Substitutions in a nanobody designed against human SPTBN5

The target is human spectrin beta chain, non-erythrocytic 5 (SPTBN5), represented by this sequence: TPTMEGSLEFKQHLLPGGRQPSSSSWDSCRGNLQGSSLSLFLDERMAAEKVASIALLDLTGARCERLRGRHGRKHTFSLRLTSGAEILFAAPSEEQAESWWRALGSTAA

The starting binder is a 122-residue nanobody: EVQVVESGGGLVQPGGSLRLSCAASGFSLSTSGVGMGWYRQAPGNQHERVAIITSGGYTNYPDSVKGRFTISRDNAKNTGYLQMNSLKSEDTAVYYCATRGDTSFHAIWDYWGQGTQVTVSS

Predicted starting complex, target first:
């Protein structure tokens, strides 16, 4: 049973080493937090069958911050990984963004 | 040195086809956990995903290209591909390849190419 699961939008803002991606756009996914790992699945079949996620992120040492609406989205938070990569997330509501932020922050510590 | 280089862009008439290549060096596309994606940006517009393929071979496409574009990879050549058929003027854009490094758990995409221009015009 995952610690937390739900719909998110995501956008990779920085690559490892703090490098800029050549292209960056918001995309939709289903996030699945289990232990210290966050899996992102692009569609329901992918999530339901737990077949290869688009990303499996190790949250050890990561930092999670609440953001105040950026890049055309509300209810946002960021996840800065130890690699220097930064991923922005948007939840469907402020309550869900808060829940994700608390869950991710607790896991990253 | 890790490098990802796109090629195969060019000028094509509506209804035509192009195959884009994404050549990787400094790491192997054949290793477990490696995924690839193709993104595009038309002038003055937002970036958009046009294809991904996961390490397990699962593919995903937005409706705008589904049935017309096919992502694939040839591990022996350490190269990925985007086959684009039935091209339309709205497919005109710079196309970028994105890849994940081997066993990367610290990013969605690790490496990007610099882009290749596709122009669909009469």
């Amino acid at each position: 049973t995952p610690t937390m699961e739900g719909s998110l939008e995501f956008k990779q803002h920085l690559l490892p080493g703090g490098r800029q991606p050549s292209s960056s756009s918001w995309d939709s996914c289903r996030g699945n937090l289990q232990g210290s790992s966050l899996s992102l699945f692009l569609d329901e079949r992918m999530a339901a069958e737990k077949v290869a996620s688009i990303a499996l992120l190790d949250l050890t040492g990561a930092r999670c911050e609440r953001l105040r609406g950026r890049h055309g989205r509300k209810h946002t938070f960021s996840l800065r990984l130890t690699s220097g990569a930064e991923i922005l997330f948007a939840a469907p509501s402020e309550e869900q963004a808060e829940s994700w932020w608390r869950a991710l922050g607790s896991t990253a510590a | 040195e890790v490098q990802v280089v796109e090629s195969g862009g060019g000028l094509v008439q509506p209804g035509g086809s192009l195959r884009l290549s994404c050549a990787a060096s400094g790491f192997s596309l054949s290793t477990s956990g490696v995924g690839m994606g193709w993104y595009r940006q038309a002038p003055g517009n937002q970036h958009e995903r046009v294809a991904i393929i996961t390490s397990g071979g699962y593919t995903n496409y937005p409706d705008s290209v589904k049935g017309r574009f096919t992502i694939s990879r040839d591990n022996a050549k350490n190269t990925g591909y985007l086959q684009m058929n039935s091209l339309k003027s709205e497919d005109t854009a710079v196309y970028y390849c994105a890849t994940r490094g081997d066993t990367s758990f610290h990013a969605i995409w690790d490496y990007w190419g610099q882009g290749t221009q596709v122009t669909v015009s009469s």

The site combines hydrophobic strand residues of the target, including F10, I54, L56 and I87, with loops carrying P16, R19, S22, S23 and L42. The binder's CDR3 loop reaches the strands, its CDR2 loop lies around target L42 and M46, and its framework meets target S22, S23 and D27. Residues are numbered sequentially along each chain, not by an antibody scheme. All structures and binding effects described here are computed, not measured.

Trial 1 introduces S55→R/S104→T/H106→R, and predicted binding is about the same. Binder R106 keeps the histidine's backbone hydrogen bond to target S83, but rests against target P16 instead of D58 and S83. Binder position 104 loses a glancing contact with target L56, and position 55 has no stable partner before or after. The starting design is retained.

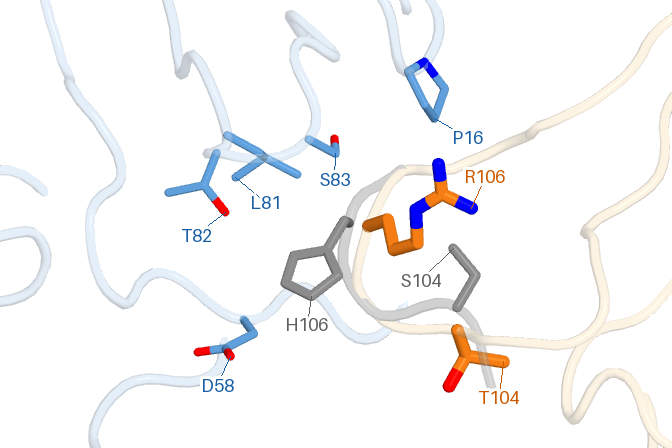
H106→R and S104→T near target P16, D58 and S83, with old side chains gray, new ones orange and target residues blue. Each close-up shows one of several predicted models, with close polar atoms joined by dashes; some don't hold up in repeat predictions, and the text doesn't count them.

Trial 2 makes V34→M, and the result is expected to be a stronger binder. Neither side chain at this CDR1 position contacts the target consistently. Elsewhere, binder Y58 gains a hydrogen bond to target R45, and binder Y111 settles against target R19. The longer methionine may therefore act indirectly, by adjusting how the loops sit. V34→M is carried forward.

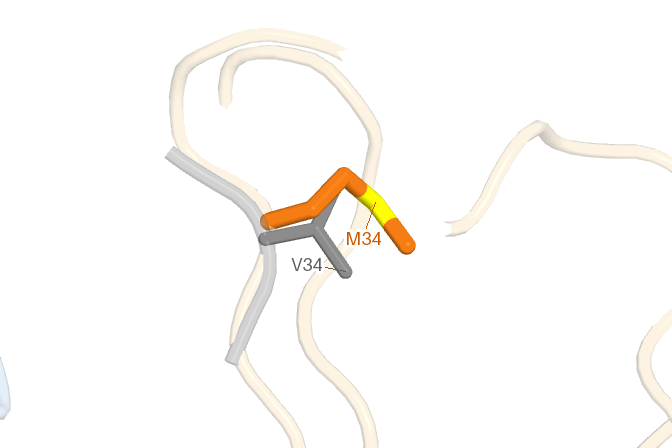
V34→M, with no target residue close enough to be drawn.

In trial 3, Y58→E/N60→M/F105→W/D110→E gives what is expected to be a far weaker binder. Beforehand, binder Y58 and N60 both hydrogen-bond to target D43, F105 lies against target L56, and D110 makes a backbone hydrogen bond to target R19. The variant cannot be placed reliably, so its contacts are unknown. Putting a glutamate near the acidic target D43 while removing the asparagine's amide could be costly, but no substitution is isolated. All four are dropped.

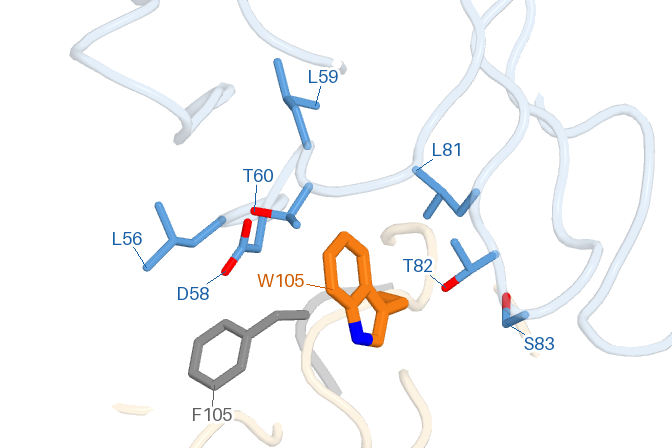
F105→W near target L56, D58 and L81.

Trial 4 combines G35→S/M36→V/T54→V/S104→T/H106→R and is expected to yield a slightly stronger binder. Binder V54 touches target A52 as the threonine does, with a methyl replacing the hydroxyl, which may suit that small nonpolar neighbor. Binder R106 again moves to target P16 and keeps its backbone bond to target S83, although it approaches the like charge of target R19. The new residues at binder positions 35, 36 and 104 make no lasting target contact, and Y58 loses its hydrogen bonds to target D43 and R45. The small gain cannot be assigned to one substitution, and all five enter the best design so far.

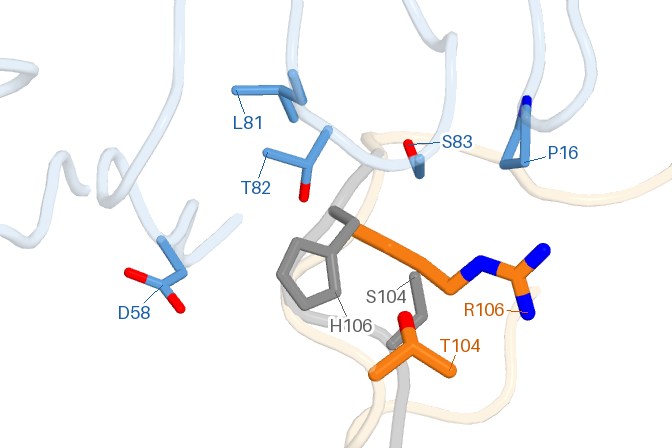
H106→R and S104→T beside target P16, D58 and S83.

With S55→T/F105→Y, trial 5 leaves expected binding essentially unchanged. Binder Y105 preserves the ring contact with target L56 and the backbone-to-backbone hydrogen bond with target D58, while its other packing shifts from target D58 to L57. The added hydroxyl seems merely tolerated, and binder position 55 stays out of contact. Neither substitution is kept.

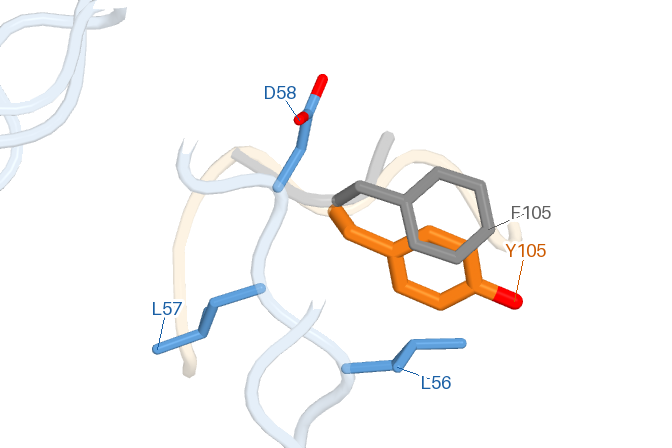
F105→Y near target L56, L57 and D58.

Trial 6 tests S55→R/F105→Y, which is expected to bind about as well as the best design so far. The binder's tyrosine lies against target A55 and L56 with the backbone bond intact, and the arginine finds no regular partner. Either aromatic ring appears adequate at binder position 105, and the design stays as it is.

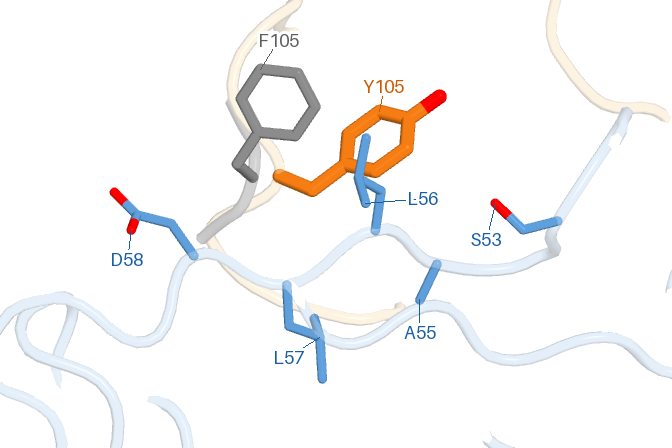
F105→Y beside target A55, L56 and D58.

Trial 7 makes I52→T alone, with no appreciable change in predicted binding. The smaller, more polar threonine still touches target I54. Binder Y39 gains contacts with target S23 and S25, while binder H47 loses a backbone hydrogen bond to target S25 and binder I108 leaves target L40. Such gains and losses may cancel, and the substitution is not adopted here.

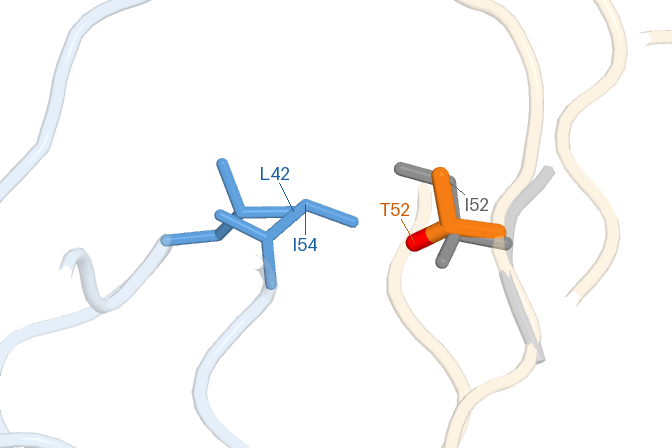
I52→T near target L42 and I54.

The I52→L/T104→S variant of trial 8 is expected to be a slightly weaker binder. Where binder I52 sits against target I54, leucine only grazes target L42 and I54, and binder R49 and N60 also lose contact with target L42. Binder S104 regains a light touch on target L56. Branching next to the backbone, shared by isoleucine and threonine, may fit position 52 better, though the paired change leaves this uncertain. Both are discarded.

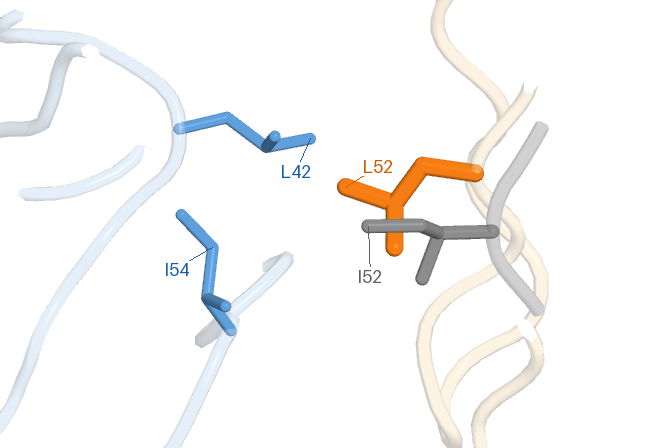
I52→L near target L42 and I54.

Trial 9 joins I52→T/S55→T, and this design is expected to be a stronger binder. Binder T52 keeps the contact with target I54, which binder V54 now also reaches as binder I108 withdraws from it. Binder T55, like the serine, has no persistent target contact. Since I52→T alone is neutral, the gain appears to involve T55, perhaps through the shape of CDR2, but the contacts do not establish how. Both substitutions are carried forward.

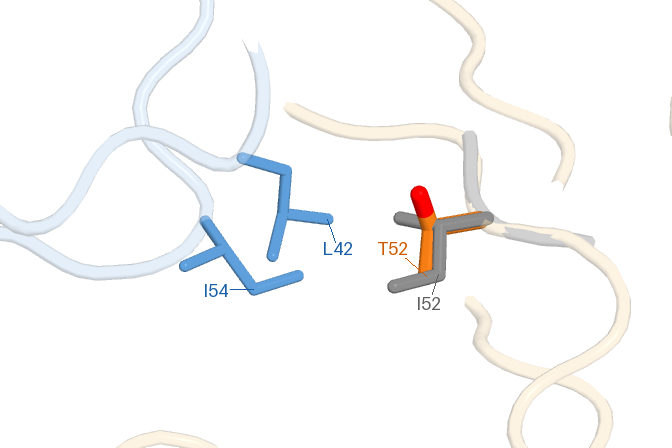
I52→T beside target L42 and I54.

After I108→V/D110→Y in trial 10, the nanobody is expected to be a far weaker binder. Binder I108 normally nestles among target F10, Q12, A55 and I87, and binder D110 makes a backbone hydrogen bond to target R19. No dependable bound arrangement emerges for the variant. Valine may underfill the hydrophobic patch, and tyrosine removes a negative charge near an arginine; either or both could be responsible. Neither is retained.

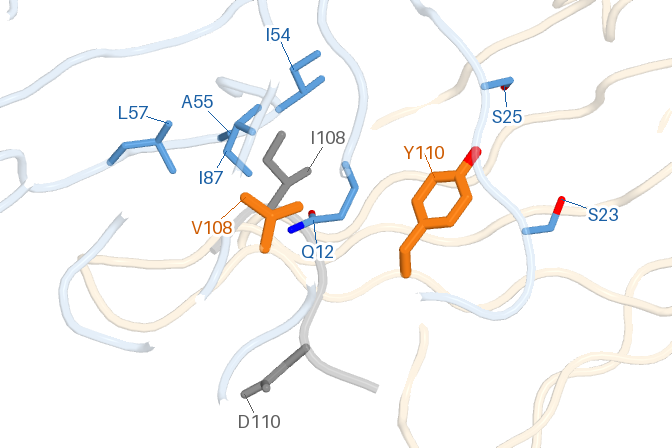
I108→V and D110→Y with target Q12, S23, A55 and I87.

Trial 11 applies V54→F/T55→R/F105→Y and is expected to produce a weaker binder. Binder F54 extends beyond the valine's partners, target A52 and I54, to target L42, M46 and S53, while binder T52 loses its hold on target I54. Binder Y105 adds packing against target L57 and D58, and R55 remains unengaged. The bulky phenylalanine may disturb the fit of CDR2, although losing T55 could also matter. Broader contact does not ensure a better prediction, and the set is dropped.

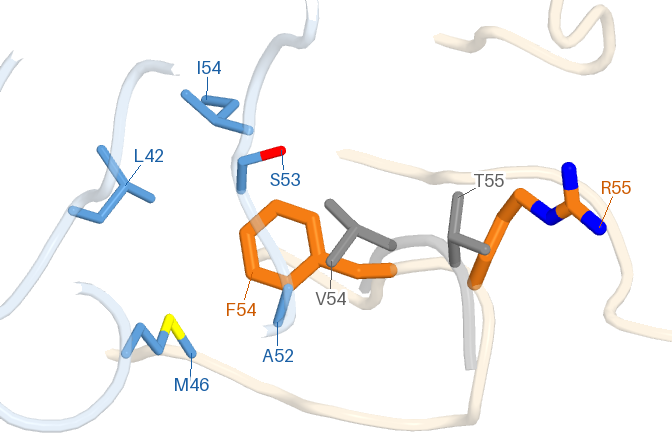
V54→F and T55→R near target L42, M46, A52 and I54.

For trial 12, T55→S/F105→Y, expected binding is comparable to that of the best design so far. Binder Y105 reproduces the phenylalanine's contacts with target L56 and D58, and position 55 remains free of stable contact. Threonine there thus seems dispensable, at least alongside Y105. The binder keeps T55 and F105.

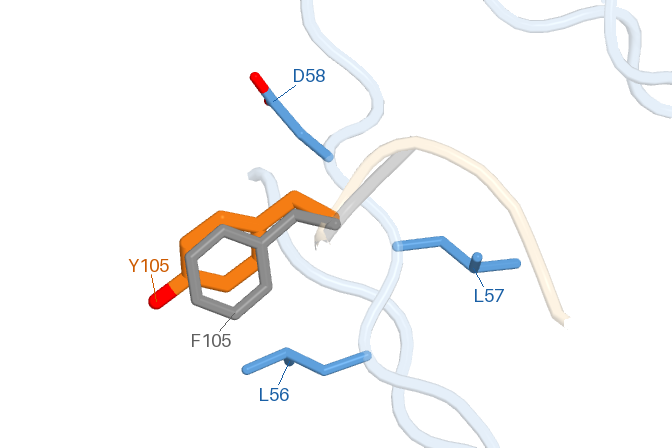
F105→Y with target L56, L57 and D58.

Trial 13 introduces Y58→V/N60→I/I108→W, and a far weaker binder is expected. Binder V58 loses the tyrosine's contacts with target M46, V51 and A52, and position 60 moves from target L42 to M46. Binder W108 still reaches target F10, A55 and I87, but the whole nanobody shifts, and its Y39 and H47 leave target S23. Lost aromatic packing in CDR2 and excess bulk in CDR3 are both plausible causes. The substitutions are rejected.

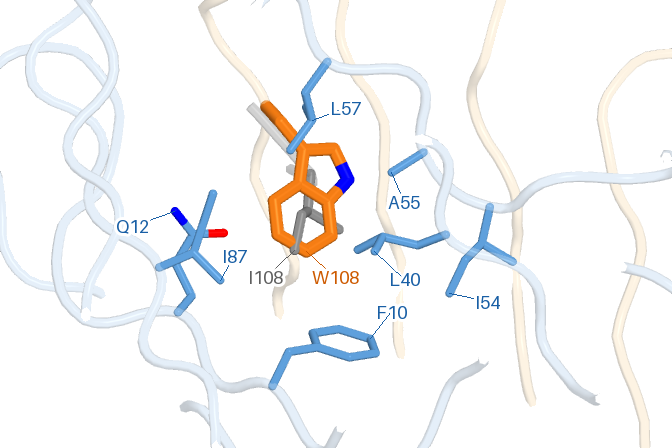
I108→W near target F10, Q12, A55, L57 and I87.

Trial 14, S32→A/T52→I/T55→R, gives a design expected to be a weaker binder. Binder I52 touches target L42 as well as I54, but binder V54 loses target I54, and binder Y39 and Y96 lose target S23. Binder positions 32 and 55 have no regular target contact in either form. Undoing the threonine pair may explain the decline, though S32→A cannot be excluded. None is kept.

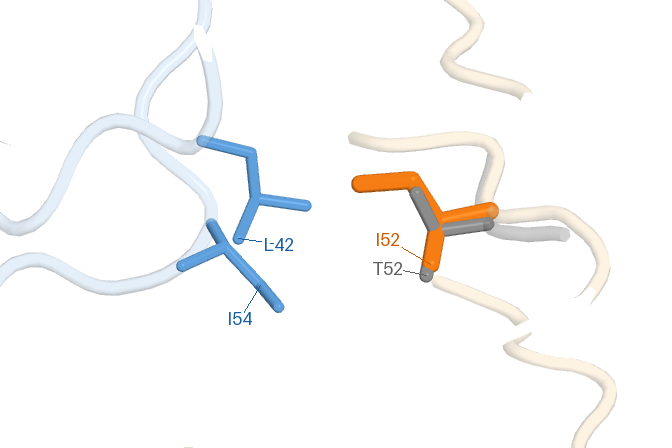
T52→I near target L42 and I54.

The best design overall comes from trial 9 and carries V34→M/G35→S/M36→V/I52→T/T54→V/S55→T/S104→T/H106→R. It is expected to be a far stronger binder than the starting design, and its interface is predicted with confidence.

Its sequence is: EVQVVESGGGLVQPGGSLRLSCAASGFSLSTSGMSVGWYRQAPGNQHERVATIVTGGYTNYPDSVKGRFTISRDNAKNTGYLQMNSLKSEDTAVYYCATRGDTTFRAIWDYWGQGTQVTVSS

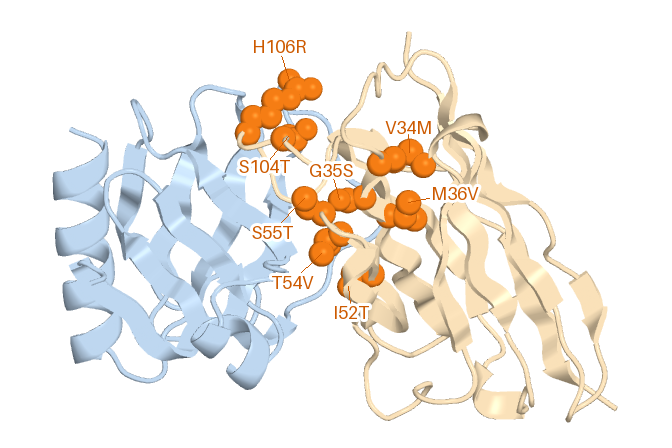
The whole final complex, with the target pale blue, the binder pale orange and side chains that differ from the start as orange spheres.

The predictions favor a binder whose CDR3 places a medium-sized hydrophobic side chain, I108, against target F10, A55 and I87, and phenylalanine or tyrosine at position 105 against target L56. Backbone hydrogen bonds secure this loop to target Q12, R19, D58 and S83. The binder's framework, left unchanged throughout, supplies Y39, H47, Y96 and W112 around target S23, and a salt bridge from R49 to target D27.

In the binder's CDR2, the favored combination is compact, branched residues at 52, 54 and 55, with aromatic Y58 against target M46 and V51 and N60 against target L42. Methionine at binder position 34 is favored despite lacking direct contact. The predictions discourage combinations that replace binder Y58 and N60, resize I108 or alter D110, and less strongly the one that puts a large ring at 54. Each of these cautions rests on grouped substitutions, so the cost of any single change remains uncertain.